Side-chain choices in a minibinder against a Micromonospora cellulose binding domain-containing protein

Target, a cellulose binding domain-containing protein from Micromonospora (possibly a single domain of it): MNVLAPGGHRGLGVLGPPRRSPSPPASTCALRFSKDTDWGNGYVATVEIVNTGASALDGWTLTWTWPTGWQQVSSGWSANWSQVGTEVRVTSTPDNRRLAAGGGSTSAGFVGTYSGPNVLPGAFRLNGTVCTTR

Starting design, an 82-residue minibinder: MTFEELEEKLQRTLNMKPSDPRFERELREIKRDYEELEREYYDDEEYQGMLQMFIGLIIVLERRLRRFRRRLRRARRKADEQ

A model of the two together, with the target as the first chain:
């Protein structure tokens, strides 16, 4: 809602063709992944899950794939945590299964271990939908 | 106090709600126990990973308590305005 940009005539002089593709649909979730400590082969991390969509969620599953075979979830809290191979599954508890539309959020955390480079996942999915990352 | 005993206390408290009346007491005990272990093992490389894990878990617990206290203060202000 910027009614006026400084020097209000500047933008009109540089018109390129319209972009060939429409913008992607807005994401319906956001995910923050943060490390609280890291000691060289392990760390404590927190994930914050935000429902940015128009519908409330009742029950959620957060998933990701580790990029490497040595990254492991050792233990976790505030969710049901599991890992099979490189696939991590984080599911809601009765206490946090409701995420209100338009920004409802919850957090969970875990201890992770690694024996090579500790690389962030390329994507986080909430109920199958790729989230933006913060 | 052993590292295993402190880890068990941390896990129990991580699974507690901050609204549980025992939560703040347990967190205080955990911090005291951590300080005792850190004082004894601060220069022992074998235990540095465990000490770092513990401080990370304490940070998480402190954050949860701070968030709960903020919510409680907001609820009290709203009630006083009624």

The site spanned strands and loops of the target and included the aromatic residues Trp39 and Trp77, the aliphatic Val44 and Val111, and the acidic Asp36 and Asp95. The binder met it mainly with helix 3, joined by Leu14 in helix 1 and Lys17 in a loop. All structures and binding effects described here were computed, and none was measured. Each variant was built on the incumbent, the best design up to that point, and compared with it. Substitutions always refer to the binder.

1. L57M replaced a helix 3 leucine that lay against the target's Val44 and Trp77. The variant was predicted to bind more tightly and became the incumbent. Met57 kept only the Trp77 contact, while the binder's Leu14 and Asn15 gained hydrogen bonds to target Ser78 and Asn15 settled against Trp77. Binder Lys17 lost its salt bridge to Asp95, and Val60 its packing with Trp77. Flexible, unbranched methionine may have let helix 1 seat better.

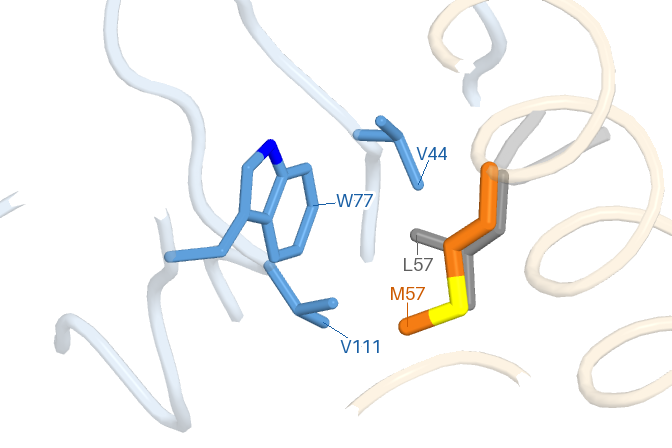
L57M near target Val44, Trp77 and Val111, with the old side chain gray, the new one orange and target residues blue. Here and below, any dashes link polar atoms that lie close in one sampled model; some don't hold up in repeat predictions, and the text doesn't count them.

2. Q11A, N15D and V60T came together. Gln11 had hydrogen-bonded to target Ser75, Asn15 had engaged Trp77 and the Ser78 backbone, and Val60 had only grazed Asp36, Val44, Thr46 and Trp77. Predicted binding was much weaker. Thr60 hydrogen-bonded to Asp36, but Ala11 had no stable partner and Asp15 merely brushed Trp77 and Ser78. Loosening helix 1 probably outweighed the new bond.

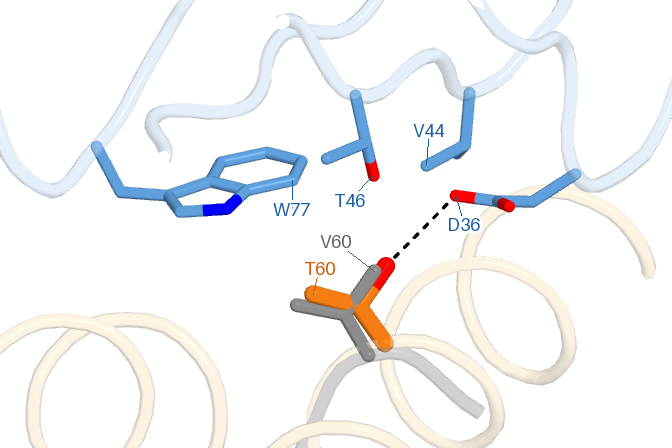
V60T with target Asp36, Val44, Thr46 and Trp77.

3. M53Q, R63Q and R67G all fell in helix 3. Met53 had rested on the target's Trp39 and Val111, Arg63 had formed a salt bridge with Asp36 and a hydrogen bond with Thr46, and Arg67 had skimmed Ser107. The variant underperformed badly in silico. Gln53 kept the same neighbors, Gln63 hardly reached Asp36, Gly67 had no steady contact, and binder Gln52 lost its bond to the Thr37 backbone. A polar group in a nonpolar patch, the lost charge pair and a helix-loosening glycine could each have contributed.

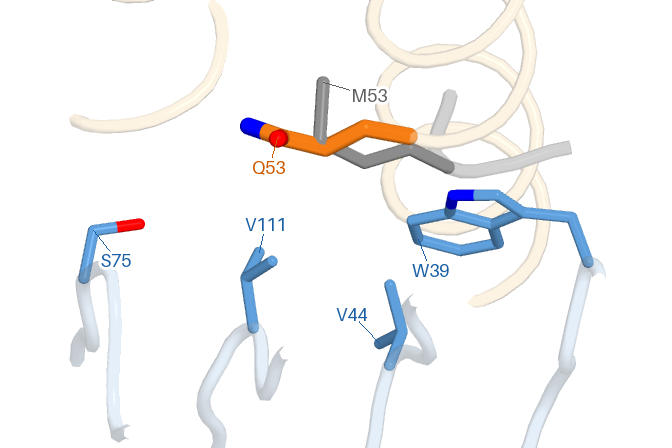
M53Q with target Trp39, Val44, Ser75 and Val111.

4. L14I, Q52S and R63F altered Leu14, which had contacted target Trp77 and Ser78, Gln52, which had engaged Thr37 and Trp39, and Arg63, the partner of Asp36 and Thr46. Predicted binding fell sharply. No reliable pose emerged, so new contacts could not be read. Phenylalanine could not have kept the salt bridge, but the other changes may have mattered as much.

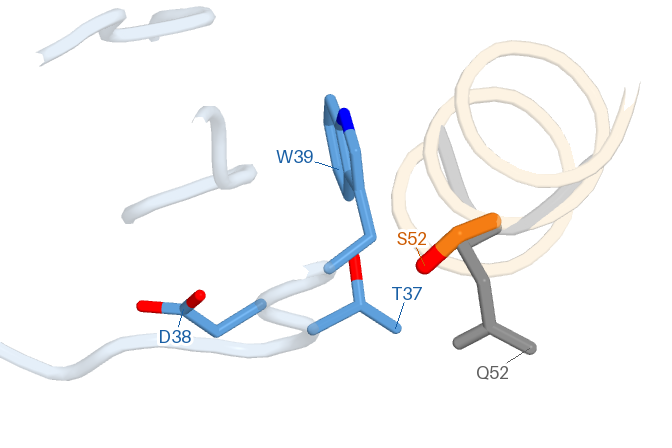
Q52S, overlaid on the earlier design's pose, with target Thr37, Asp38 and Trp39.

5. M53N, I59Q and R63M replaced the methionine on target Trp39 and Val111, an isoleucine in faint contact with Asp36 and Thr37, and the arginine paired with Asp36. This variant was predicted to bind far more weakly. Its placement on the target was uncertain. Losing both nonpolar packing and charge pairing was a plausible cause.

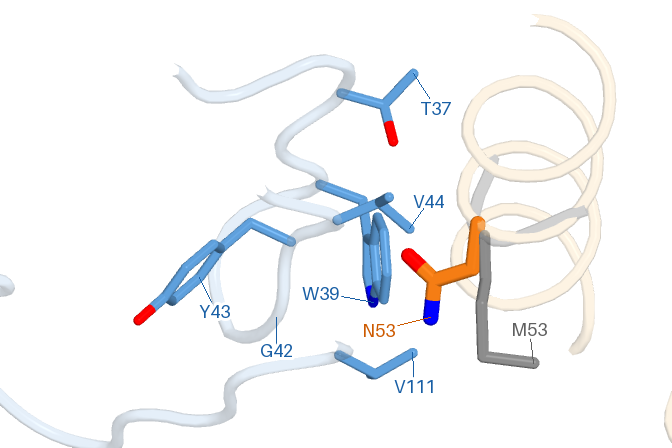
M53N, overlaid on the earlier design's pose, with target Thr37, Trp39, Gly42, Tyr43, Val44 and Val111.

6. R67Q changed a helix 3 arginine that had only just reached the target's Ser107. Predicted binding was essentially unchanged, and the incumbent stayed. Gln67 made no lasting contact, suggesting that this position contributed little.

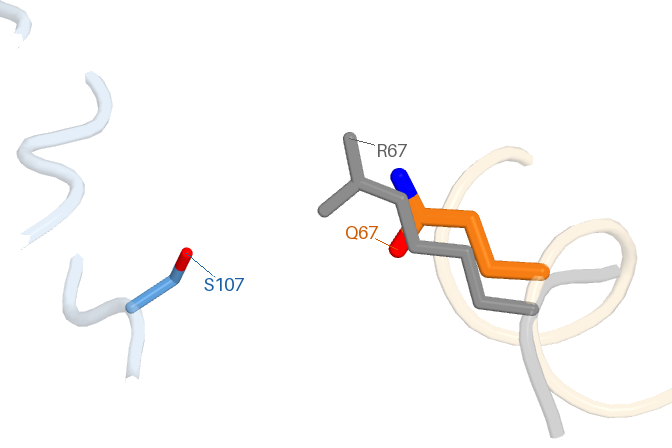
R67Q with target Ser107.

7. Q11M, G49D and R63K were combined. Gln11 had hydrogen-bonded to target Ser75, Gly49 in helix 3 had barely met Trp39, and Arg63 had engaged Asp36 and Thr46. The variant outperformed the incumbent in silico and replaced it, carrying all three substitutions forward. Met11 lay against Trp77, Asp49 hydrogen-bonded to Asn41, and Lys63 kept the Asp36 salt bridge without the Thr46 bond. Binder Val60 now packed against Asp36, while Gln52 lost its Thr37 bond. Extra nonpolar cover for the tryptophan and a new polar partner may both have helped, but their effects were not separated.

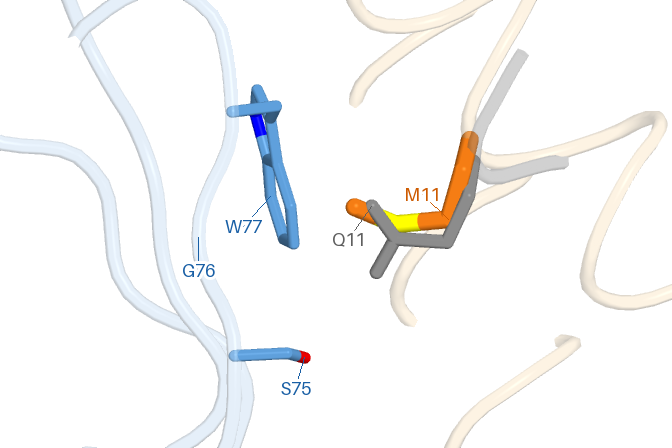
Q11M with target Ser75, Gly76 and Trp77.

8. K17R exchanged the loop lysine that leaned on the target's Asp95. The variant performed about as well as the incumbent in silico and was not kept. Arg17 hydrogen-bonded to the Asp95 backbone, apparently an even trade between long basic side chains.

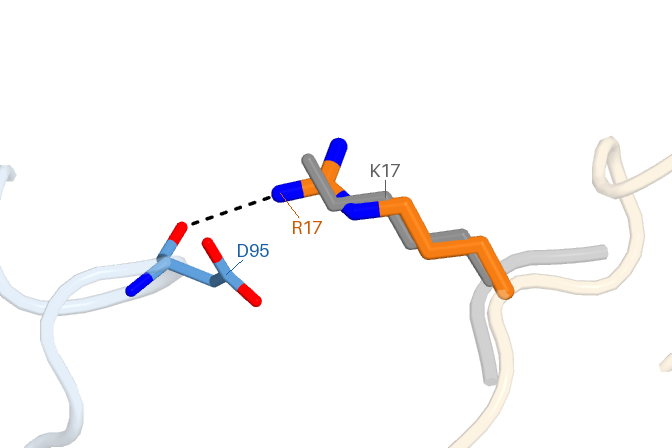
K17R with target Asp95.

9. L14V, D49K and M57A shortened Leu14 and Met57, both of which had packed against target Trp77, and reversed the charge of Asp49, the partner of Asn41. Predicted binding was far weaker. The complex could not be modelled with confidence. Smaller side chains may have left Trp77 poorly covered, and lysine could not accept a hydrogen bond as aspartate could.

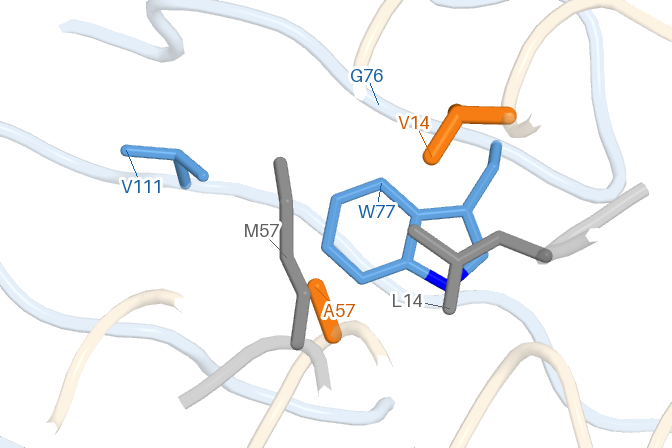
M57A and L14V with target Gly76, Trp77 and Val111.

10. V60E replaced the helix 3 valine that sat against the target's Asp36. On its own, it made the design underperform by a wide margin in silico. No dependable pose was found. A carboxylate here would probably have been repelled by Asp36 and been costly to bury.

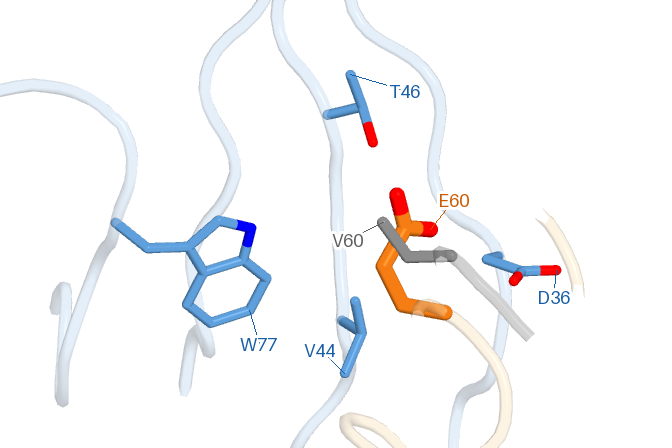
V60E with target Asp36, Val44, Thr46 and Trp77.

11. L14V, Q52N and M57F changed the leucine on target Trp77 and Ser78, the glutamine on Trp39, and the methionine on Trp77. The result was predicted to bind much more weakly. Each new residue still met its tryptophan, and Phe57 also reached Val111. However, position 14 lost its Ser78 hydrogen bond and binder Asn15 no longer packed against Trp77. The branched valine or the rigid ring may have unseated helix 1.

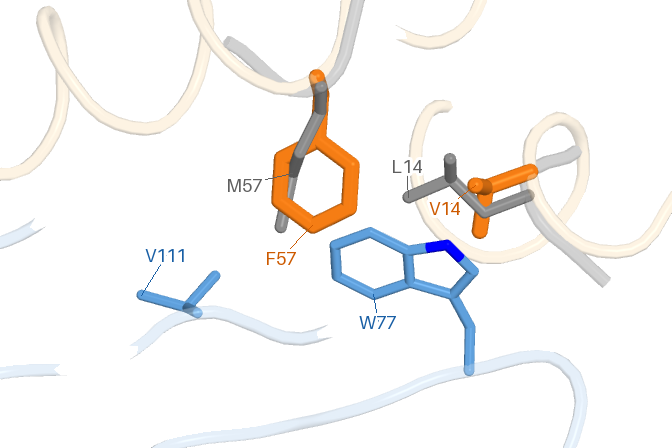
M57F and L14V with target Trp77 and Val111.

12. N15E, M53P and K63E replaced Asn15, which had engaged target Trp77 and Ser78, Met53, which had covered Trp39 and Val111, and Lys63, which had paired with Asp36. Predicted binding dropped steeply. There was no trustworthy pose to inspect. Proline may have distorted helix 3, and Glu63 would have put a like charge opposite Asp36.

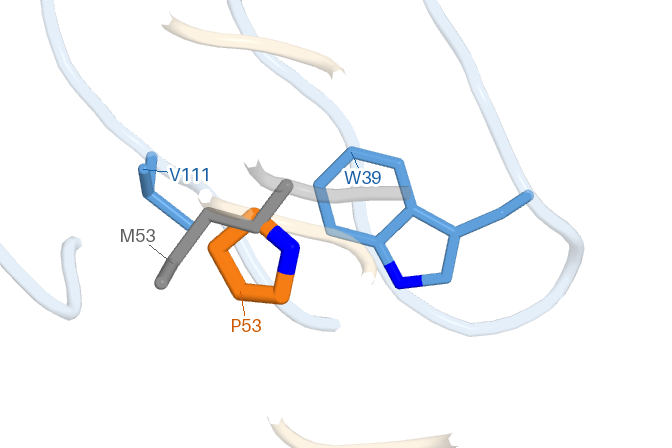
M53P with target Trp39 and Val111.

13. M57R, K63A and R64K altered the methionine on target Trp77, the lysine paired with Asp36, and a helix 3 arginine that grazed Ser78. The variant underperformed in silico. Arg57 lay against Trp77 and Val111, Ala63 and Lys64 had no steady partners, and binder Leu14 lost its Ser78 bond. Either the charge in a nonpolar patch or the missing salt bridge could have been responsible.

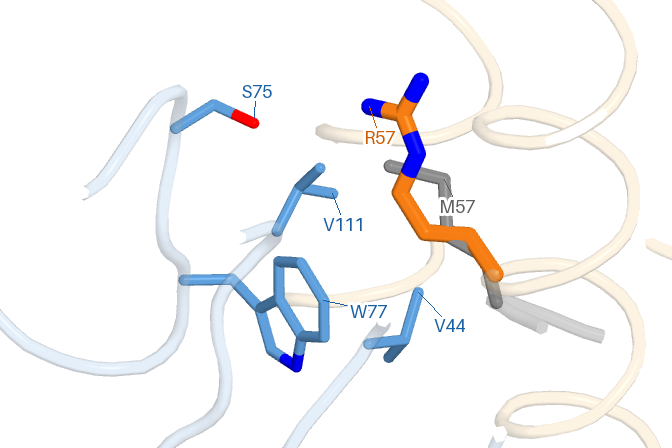
M57R with target Val44, Ser75, Trp77 and Val111.

14. Q52Y put an aromatic ring where glutamine had rested on the target's Trp39. Predicted binding stayed about level, and Gln52 was retained. Tyr52 rested on the same tryptophan, so the ring seemed to add nothing over a long polar side chain.

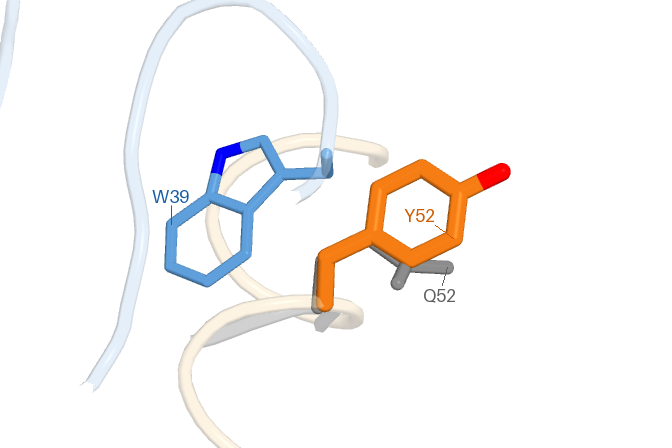
Q52Y with target Trp39.

15. D49N neutralized the aspartate that hydrogen-bonded to the target's Asn41. The variant matched the incumbent in silico without displacing it. Asn49 made the same bond, implying that the negative charge was dispensable.

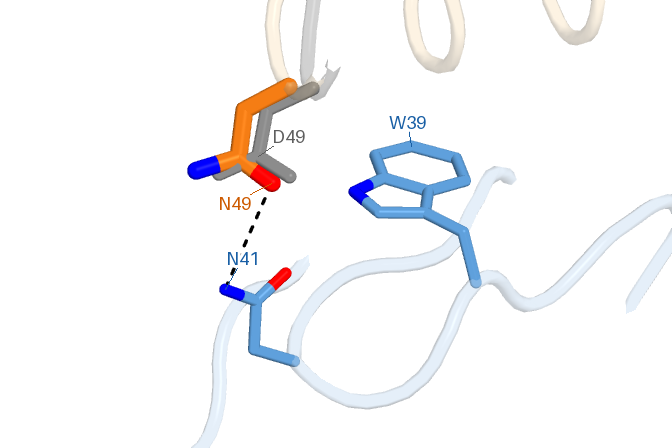
D49N with target Trp39 and Asn41.

16. A79G changed an alanine near the end of helix 3 that had no stable target contact. Predicted binding hardly moved, and alanine stayed. Gly79 was likewise out of contact, which probably explained the indifference.

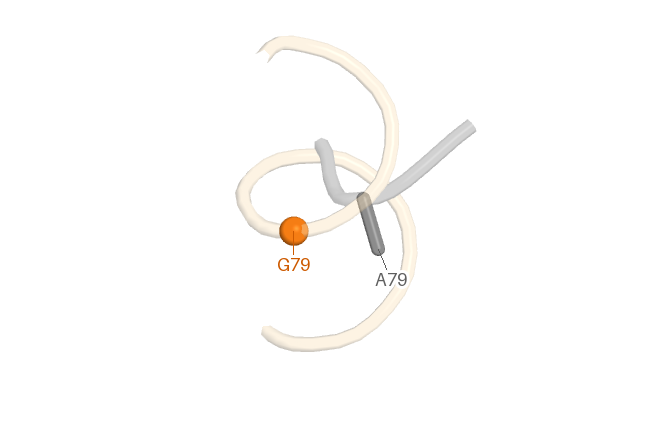
A79G, with no target residue close enough to draw.

17. R64E reversed the charge of the arginine that lightly touched the target's Ser78. The variant was predicted to bind about as tightly as before and was not adopted. Glu64 had no regular partner. Acid was presumably tolerated here, unlike at position 60, because it did not press against the target.

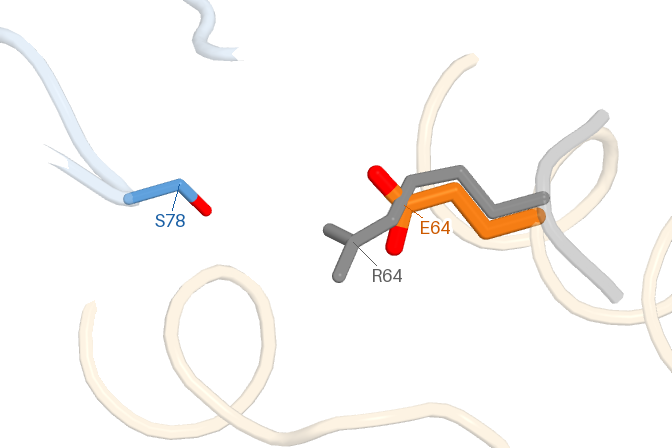
R64E with target Ser78.

18. M57R, now alone, replaced the methionine on the target's Trp77. Predicted binding was weaker. Arg57 contacted Trp77 and Val111 and binder Ile59 gained packing with Thr37, but Leu14 again lost its Ser78 bond. A bulky charged group probably fitted this patch poorly. Since the setback resembled that of variant 13, this substitution could account for much of that result, leaving the value of the Lys63 salt bridge uncertain.

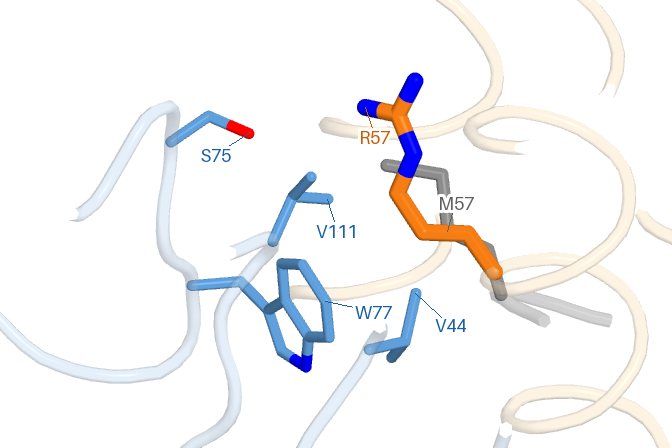
M57R with target Val44, Ser75, Trp77 and Val111.

19. M11L, L14I and Q52H changed Met11 and Leu14, both against target Trp77, and Gln52, against Trp39. The variant was predicted to bind far more weakly. Ile14 and His52 kept their tryptophan contacts, but Leu11 had no stable partner, position 14 lost the Ser78 bond, and binder Asn15 lost its packing with Trp77. Helix 1 appeared sensitive to side-chain shape even when hydrophobicity was preserved.

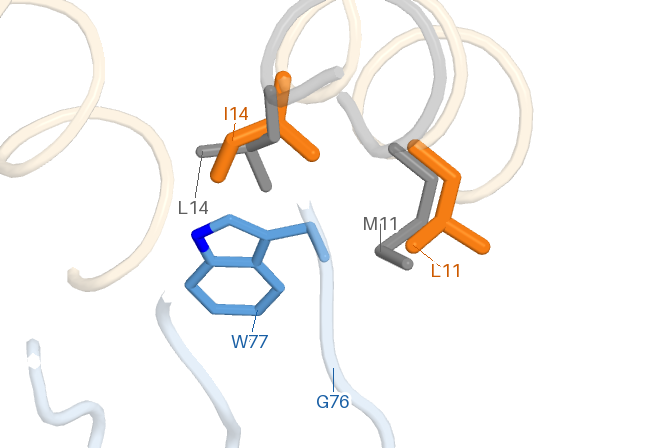
L14I and M11L with target Gly76 and Trp77.

The best design was variant 7, carrying Q11M, G49D, L57M and R63K. It was predicted to bind far more tightly than the starting design, and its interface was modelled with confidence.

Final sequence: MTFEELEEKLMRTLNMKPSDPRFERELREIKRDYEELEREYYDDEEYQDMLQMFIGMIIVLEKRLRRFRRRLRRARRKADEQ

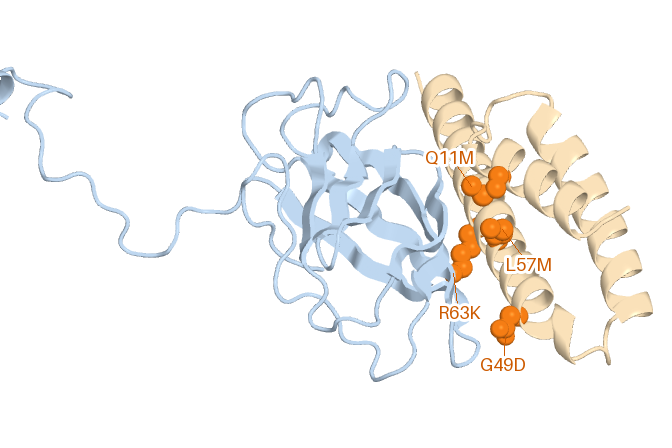
The final complex, with the target pale blue, the binder pale orange and side chains that differ from the start as orange spheres.

The predictions favored a binder that surrounded the target's Trp77 with Met11, Leu14, Asn15 and Met57, with Leu14 and Asn15 also hydrogen-bonding to Ser78. The clearest preference was for flexible, nonpolar methionine at position 57, which beat both leucine and arginine in single substitutions. Along helix 3, the favored design placed nonpolar Met53 over Trp39 and Val111, glutamine or tyrosine at 52 against Trp39, and aspartate or asparagine at 49 to bond with Asn41. Opposite Asp36, it had a small uncharged valine at 60 and a basic residue at 63, although the need for that charge was never tested alone. Lysine or arginine served at 17 beside Asp95, and positions 64, 67 and 79 tolerated the single changes tried.

The predictions most directly disfavored an acid at 60 and arginine at 57. They also argued against beta-branched residues at 14, acids at 15, polar residues or proline at 53, and loss of the positive charge at 63, though each of these was seen only alongside other substitutions.